Client: The target is RNA 2',3'-cyclic phosphodiesterase from Bacillaceae, with this sequence: MHYFLAIPLPNEVKQQLHAFISEWKAPFRLFVHEADYHITLAFLGRATETERKQIAALMPDVIQRHRVFSLQLSEVYSFGSRILWYGVKEEPCLFSLRQDVYDVCRQIGFSLDARPFTPHITLAKKWNGSFPFSLETYPRKIEGEDIRFFVHDVVLYETHMDQTPKYKPLMRFPLS

The starting minibinder is: GNDDEKDQEGLFKGYNPKEFSRQDVQVLAIKKKNGYSVATLKEFANYILDAIAKGKYDAKDLSKEALAFVKEIAALPQ

Co-folded model of the target and the binder:
């Protein structure tokens, strides 16, 4: 059983992302379910009951120090044919929030990815077309005004690989 | 059996870090295109250079142009 801390997306944003990628009609083997769209802050892997209780005890006060802020999505990117993702414009509040989440998780004893933070929303994986994938053949940005939304919560998710949707919210930590 | 359809978290989860040198340079370019601050760009550029120095990447997997780009970003004034 794997756990991660993430920013949930509003239902409207999830619906927009789903509609957008569905119009591609592209043959990826794995599409992220609409209800599973999120922005990961910290992937924890396995977490014991004791570690999860420590998260519940320590995270609320840390997250409450962060005021609600907005994020703006940028456009779709890919790493070759392996993974398709929507980018997020830089927001210092998000980076500050993520650092505090990291500090709490490291204090508890989690081993976390040291790669610098790249906020993103995974949309699909594993191109399965009969010809090479080329991102340039698709619209990379939802037309109209840029997608913006407020960040109200950090959520601890539990991963259920045999379910669709697979991410169950376990704990919610509101911002101020 | 849906093992091939299982989703793992993160852009790099489940892949060998030494295979990601080109992808990290691509992320740096994307961050620059998306208006990320000089401080944030330099942090990632320095991460890439450190990974090369520690042998976590094979530097031969980066073109001369990619490596020059990373070094240019790392050298930007704060």
């Amino acid at each position: 059983m794997h756990y991660f801390l993430a920013i949930p997306l509003p239902n409207e944003v999830k619906q927009q992302l789903h509609a957008f990628i569905s119009e591609w009609k592209a043959p990826f083997r794995l599409f992220v379910h609409e209800a599973d769209y999120h922005i990961t802050l910290a992937f924890l892997g396995r977490a014991t009951e004791t570690e999860r209780k420590q998260i519940a005890a320590l995270m609320p006060d840390v997250i409450q120090r962060h005021r609600v802020f907005s994020l703006q999505l940028s456009e779709v990117y890919s790493f070759g044919s392996r993974i398709l993702w929507y980018g997020v414009k830089e927001e210092p509040c998000l980076f500050s929030l993520r650092q505090d989440v990291y500090d709490v998780c490291r204090q508890i004893g989690f081993s976390l990815d040291a790669r610098p933070f790249t906020p993103h929303i995974t949309l699909a994986k594993k191109w399965n077309g009969s010809f090479p994938f080329s991102l340039e053949t698709y619209p990379r940005k939802i037309e109209g005004e840029d997608i913006r939304f407020f960040v109200h919560d950090v959520v601890l998710y539990e991963t259920h690989m045999d379910q669709t949707p697979k991410y169950k919210p376990l704990m919610r930590f509101p911002l101020s | 059996g849906n093992d091939d359809e299982k989703d793992q978290e993160g852009l790099f989860k489940g892949y060998n870090p030494k295979e990601f040198s080109r992808q990290d340079v691509q992320v740096l370019a994307i961050k620059k295109k998306n208006g990320y601050s000089v401080a944030t760009l330099k942090e990632f550029a320095n991460y890439i250079l450190d990974a090369i120095a520690k042998g976590k990447y094979d530097a031969k997997d980066l073109s001369k142009e990619a490596l020059a780009f990373v070094k240019e970003i790392a050298a930007l004034p704060q």

How does it sit on the target?

Consultant: The structures and binding effects here are all predictions, so experiments might show something different. An early binder loop lays Leu11 against the target's Phe79, Trp85, Thr118 and His120. The binder's first helix runs across target Tyr77 and Phe79, the following loop sets Tyr36 beside target Phe95, and the second helix covers target Pro116.

Client: What happens when the first step changes the binder's glutamine 8 to asparagine?

Consultant: Predicted affinity holds steady. The shorter loop residue trades a backbone hydrogen bond to target Lys125 for packing against Phe4 and Phe43, while binder Glu9 loses its contact with target Phe4 and its hydrogen bond to Tyr167. Gains and losses may cancel. The starting design remains the parent sequence, on which the next substitution is made.

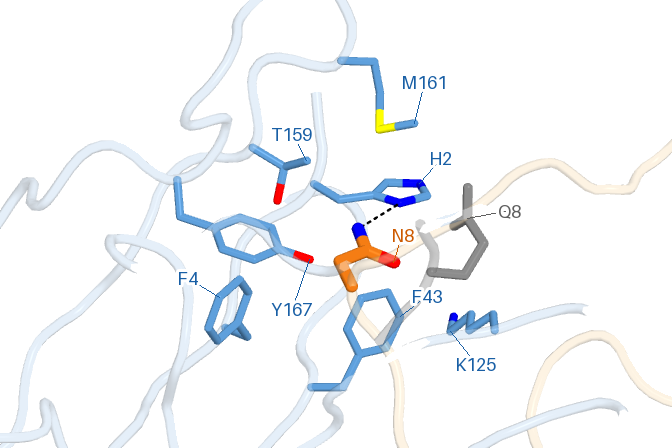
Glutamine 8 to asparagine, with the old side chain gray, the new one orange, and target residues including Phe4, Phe43 and Lys125 blue. In every panel, a dashed line is a polar contact in that particular model; some don't hold up in repeat predictions, and the text doesn't count them.

Client: And glutamate 9 to alanine with leucine 11 to methionine?

Consultant: There is little change in predicted affinity, and neither is kept. Ala9 still touches target Phe43 but cannot make glutamate's hydrogen bonds to His38, Thr40 and Tyr167. Met11 covers the same largely aromatic patch as leucine, and binder Asp4 gains a salt bridge to target Lys166, which may offset the losses.

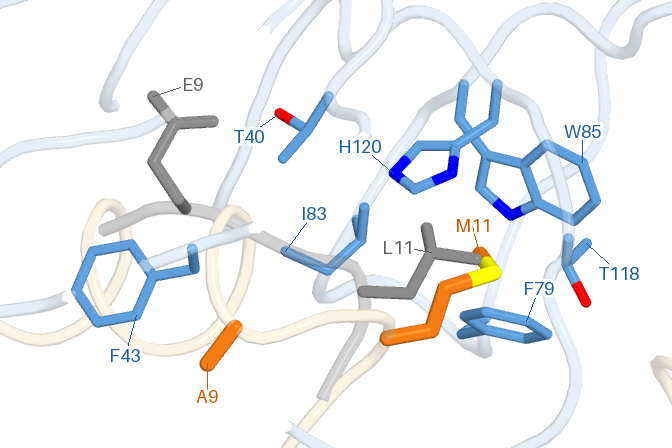
Glutamate 9 to alanine and leucine 11 to methionine, near target Thr40, Phe43, Phe79 and Trp85.

Client: What about tyrosine 36 to arginine?

Consultant: Predicted affinity falls sharply. In the parent sequence, this loop tyrosine rests against target Lys89, Glu90 and Phe95 and hydrogen bonds to the backbone of Val88. The variant cannot be placed reliably, so its contacts are unknown. A flexible, charged side chain probably cannot replace the ring and its hydroxyl, and tyrosine stays.

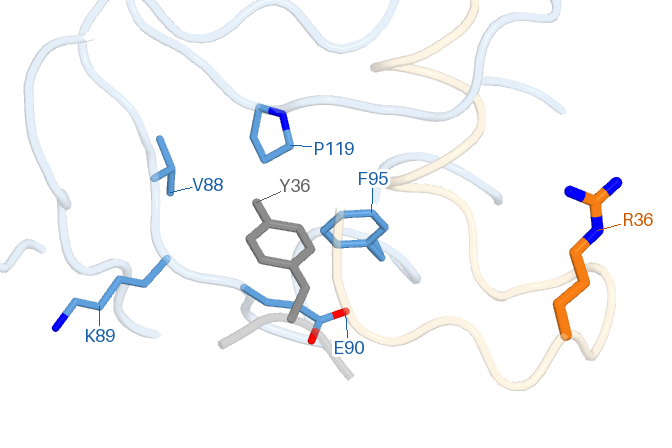
Tyrosine 36 to arginine, overlaid on the earlier design's pose beside target Val88, Lys89, Glu90 and Phe95.

Client: How about glutamine 26 to tryptophan with tyrosine 36 to serine?

Consultant: The pair brings a large fall in predicted affinity and is dropped. No dependable binding position emerges. Gln26, in the first helix, normally touches target Phe79 and hydrogen bonds to the backbone of Ser78. Losing the Tyr36 ring is a plausible cause, given the arginine result, but the bulky tryptophan could contribute.

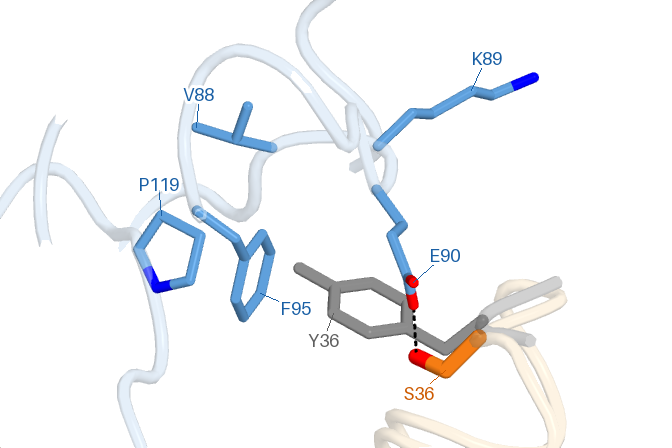
Tyrosine 36 to serine, with target Val88, Lys89, Glu90 and Phe95.

Client: What does asparagine 34 to methionine do?

Consultant: Predicted affinity rises. Asn34, in the first helix, hydrogen bonds to target Ser74 and Tyr77, whereas methionine packs against both and reaches Gly87. This strand surface seems to suit a long nonpolar side chain better than an amide, whose hydrogen bonds compete with water. Although binder Phe12 loses contact with target Phe79, the variant becomes the parent sequence.

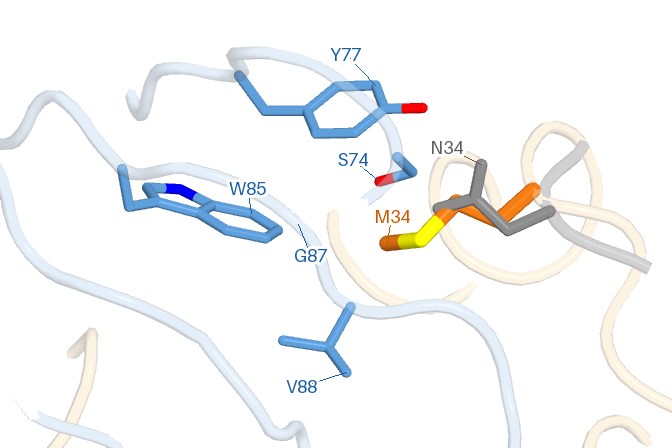
Asparagine 34 to methionine, with target Ser74, Tyr77 and Gly87.

Client: And lysine 31 to leucine?

Consultant: This leaves predicted affinity about level, so lysine stays. From the first helix, Lys31 hydrogen bonds to target Thr118 and the backbone of Phe117, while leucine only grazes Thr118. Other contacts go too, including the salt bridge from binder Lys33 to target Glu75. The contacts do not explain why this costs so little.

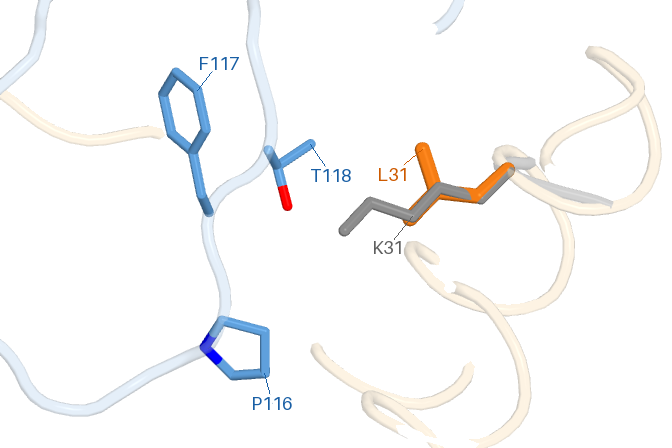
Lysine 31 to leucine, beside target Pro116, Phe117 and Thr118.

Client: What comes of tyrosine 15 to leucine with phenylalanine 20 to lysine?

Consultant: Together they give a rise in predicted affinity, and both join Met34 in the parent sequence. Loop residue 15 lies against target Arg82 either way, and residue 20, in the first helix, still only brushes Arg115. Elsewhere, binder Gln8, Leu11 and Ile30 gain packing against target Tyr167, Ile83 and Phe79 respectively, while binder Gln26 loses its hydrogen bond. The binder may settle more snugly, but neither substitution can be credited alone.

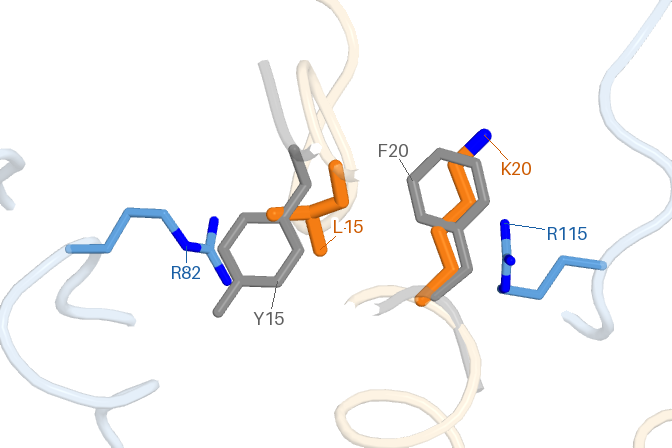
Tyrosine 15 to leucine and phenylalanine 20 to lysine, with target Arg82 and Arg115.

Client: How does lysine 6 to threonine fare?

Consultant: Predicted affinity hardly moves, and the parent sequence stands. Lys6, in the early loop, leans on target His2, while threonine finds no lasting partner. Binder Gln8 also leaves target Tyr167, suggesting that neither contact is essential.

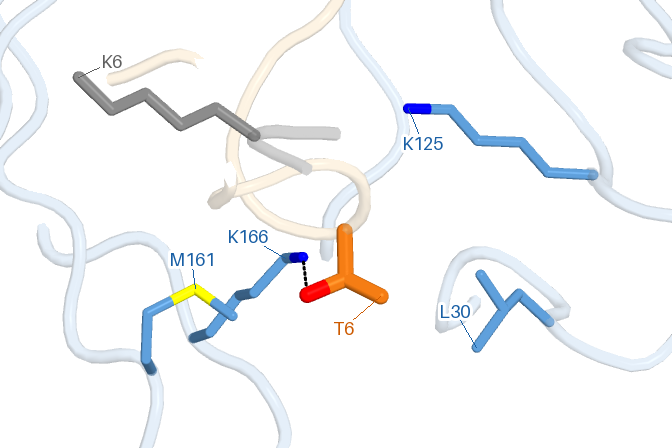
Lysine 6 to threonine, with the old binder overlaid on the new pose near target Leu30, Lys125, Met161 and Lys166.

Client: And leucine 11 to glycine?

Consultant: Here predicted affinity falls, so leucine stays. Glycine keeps the backbone hydrogen bond to target Arg82 but has no side chain to cover Phe79, Ile83, Trp85 and His120. Binder Gln26 and Ile30 also come away from target Phe79. Leucine probably both buries this patch and steadies the packing around it.

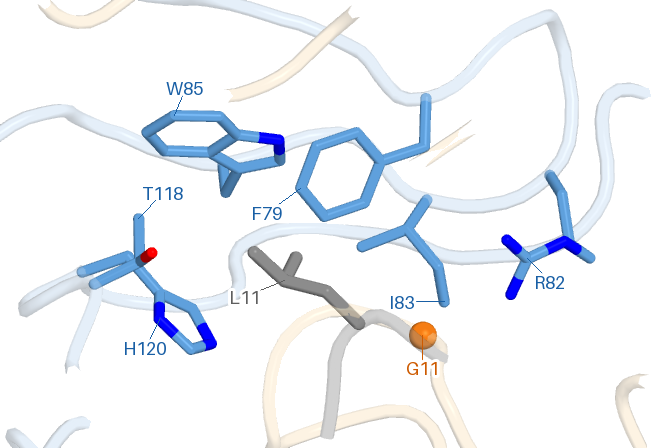
Leucine 11 to glycine, with target Phe79, Arg82, Ile83, Trp85 and His120.

Client: What about glycine 10 to leucine with leucine 11 to valine?

Consultant: Predicted affinity falls at this step too, and the pair is set aside. Gly10 skims target Ile83 and His120, but Leu10 makes no stable contact, and Val11 only lightly meets target Arg115 and His120. Valine may be too short for the patch, or replacing glycine may restrict the loop's shape. This step cannot separate the two.

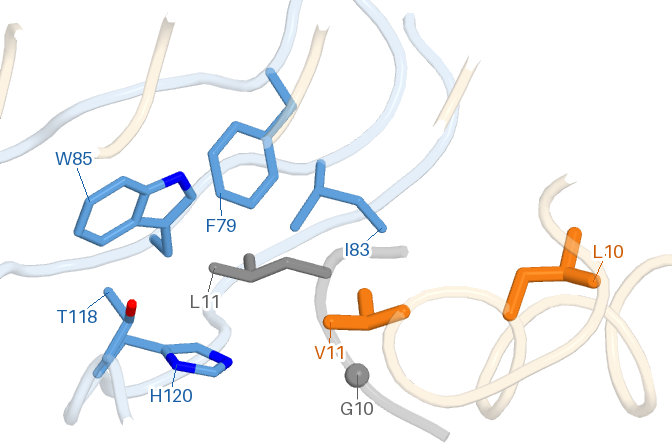
Glycine 10 to leucine and leucine 11 to valine, near target Phe79, Ile83, Trp85 and His120.

Client: And leucine 11 to tryptophan with tyrosine 47 to tryptophan?

Consultant: The predicted affinity is much the same, so neither carries forward. Trp11 covers leucine's patch, reaches target Thr118 and hydrogen bonds to His120. In the second helix, Trp47 lies against target Arg115 and Pro116 as tyrosine does. Binder Glu9 gains hydrogen bonds while Gln8, Ile30 and Phe44 lose some packing, so the larger rings appear to fit without net benefit.

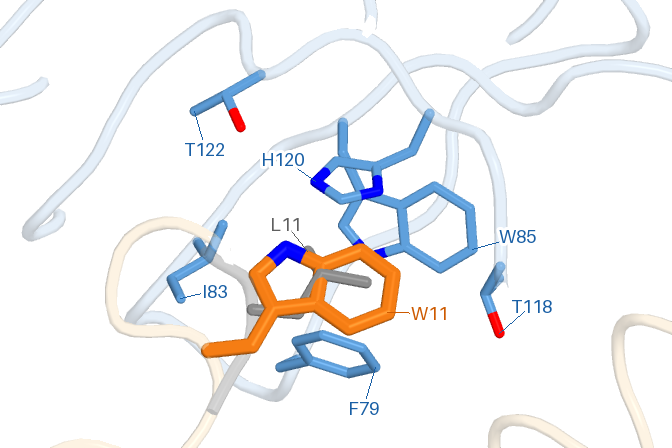
Leucine 11 to tryptophan, with target Phe79, Ile83, Trp85, Thr118 and His120.

Client: What follows from glutamine 8 to threonine with phenylalanine 12 to tyrosine?

Consultant: No real shift in predicted affinity follows, and the parent sequence is retained. Thr8 keeps target Phe43 but not Tyr167, and binder Glu9 loses its contact with Phe43. Tyr12, in the same loop, rests against target Arg115 like phenylalanine, presumably because the ring is preserved.

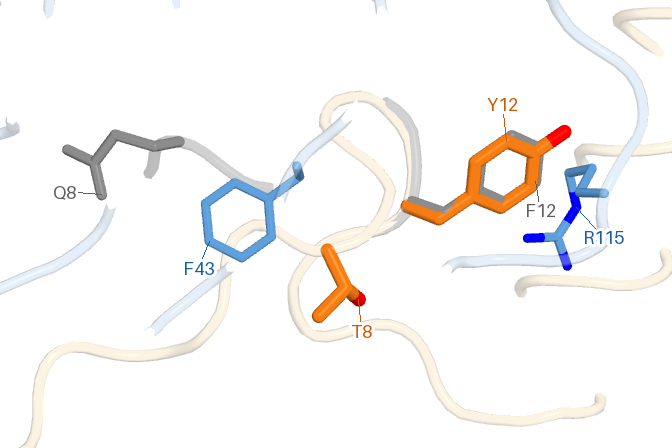
Glutamine 8 to threonine and phenylalanine 12 to tyrosine, with the old binder overlaid on the new pose by target Phe43 and Arg115.

Client: How about phenylalanine 12 to glycine with proline 77 to asparagine?

Consultant: With these, predicted affinity falls, and neither is kept. Gly12 scarcely reaches target Arg115, and binder Leu11, Ile30 and Phe44 each lose some packing. Residue 77, in the binder's tail, has no consistent target contact in either form. The missing ring is the likelier cause, since aromatic faces pack well against arginine, though removing proline could affect the fold.

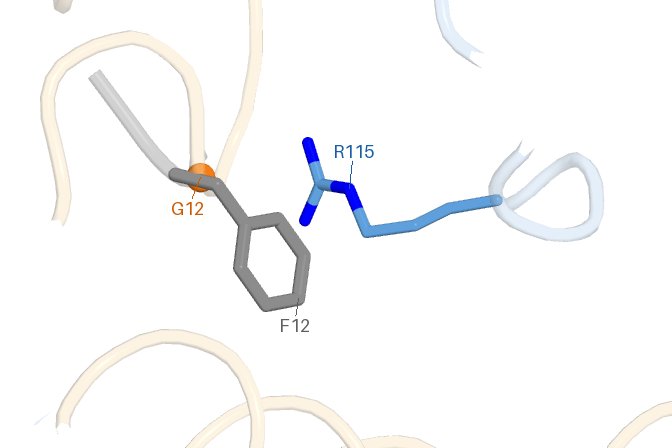
Phenylalanine 12 to glycine, beside target Arg115.

Client: And methionine 34 to threonine with tyrosine 57 to glutamate?

Consultant: Predicted affinity falls steeply, so the parent sequence stands. Met34 packs against target Ser74 and Tyr77, and the binder's loop residue Tyr57 hydrogen bonds to target Arg115. The variant has no trustworthy placement to compare. Short, polar threonine may cover the strand poorly, and glutamate may lack tyrosine's reach, but either or both could be responsible.

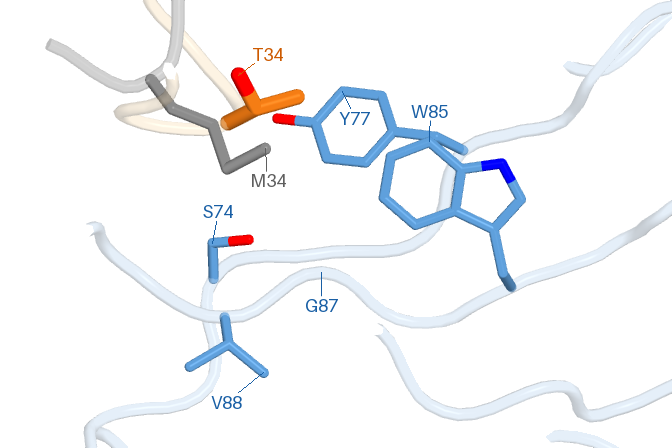
Methionine 34 to threonine, with target Ser74, Tyr77 and Trp85.

Client: What does lysine 6 to aspartate do?

Consultant: Predicted affinity is essentially unchanged, and lysine is retained. Packing against target His2 gives way to glancing contact with His2, Lys125 and Met161. Together with the threonine result, this suggests that charge matters little here.

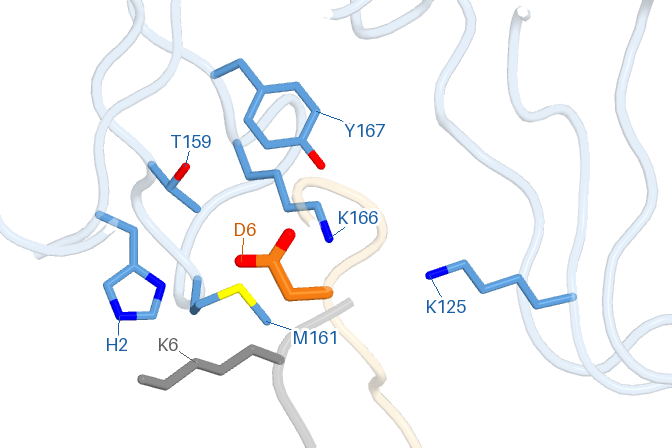
Lysine 6 to aspartate, near target His2, Lys125 and Met161.

Client: Which design comes out best overall?

Consultant: The one combining asparagine 34 to methionine, tyrosine 15 to leucine and phenylalanine 20 to lysine. Its predicted affinity is far above that of the start, and its interface is modelled with confidence. Its sequence is: GNDDEKDQEGLFKGLNPKEKSRQDVQVLAIKKKMGYSVATLKEFANYILDAIAKGKYDAKDLSKEALAFVKEIAALPQ

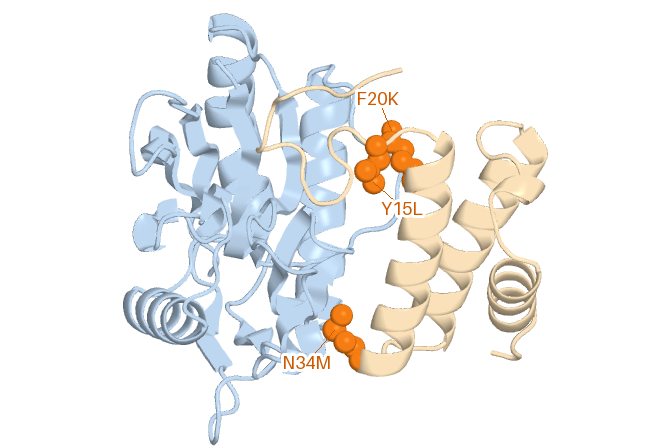
The whole final complex, with the target pale blue, the binder pale orange and side chains that differ from the start as orange spheres.

Client: So what does this target want from a binder?

Consultant: The predictions favor tyrosine at binder position 36, against target Val88 to Glu90 and Phe95, and methionine at 34, over target Ser74 and Tyr77. At binder position 11 they favor a sizeable hydrophobic side chain for the target's Phe79 and Trp85 patch: leucine serves, and methionine and tryptophan are tolerated in paired substitutions. An aromatic ring at 12 appears to suit target Arg115, and binder Leu15 and Lys20 are favored as a pair. Binder positions 6, 8, 9, 31 and 47 accept the substitutions tried.

The predictions argue against arginine at 36 and glycine at 11. Less certainly, because each comes with another substitution, they also disfavor serine at 36, valine at 11, glycine at 12 and threonine at 34. Above all, they favor keeping the target's aromatic and nonpolar patches covered.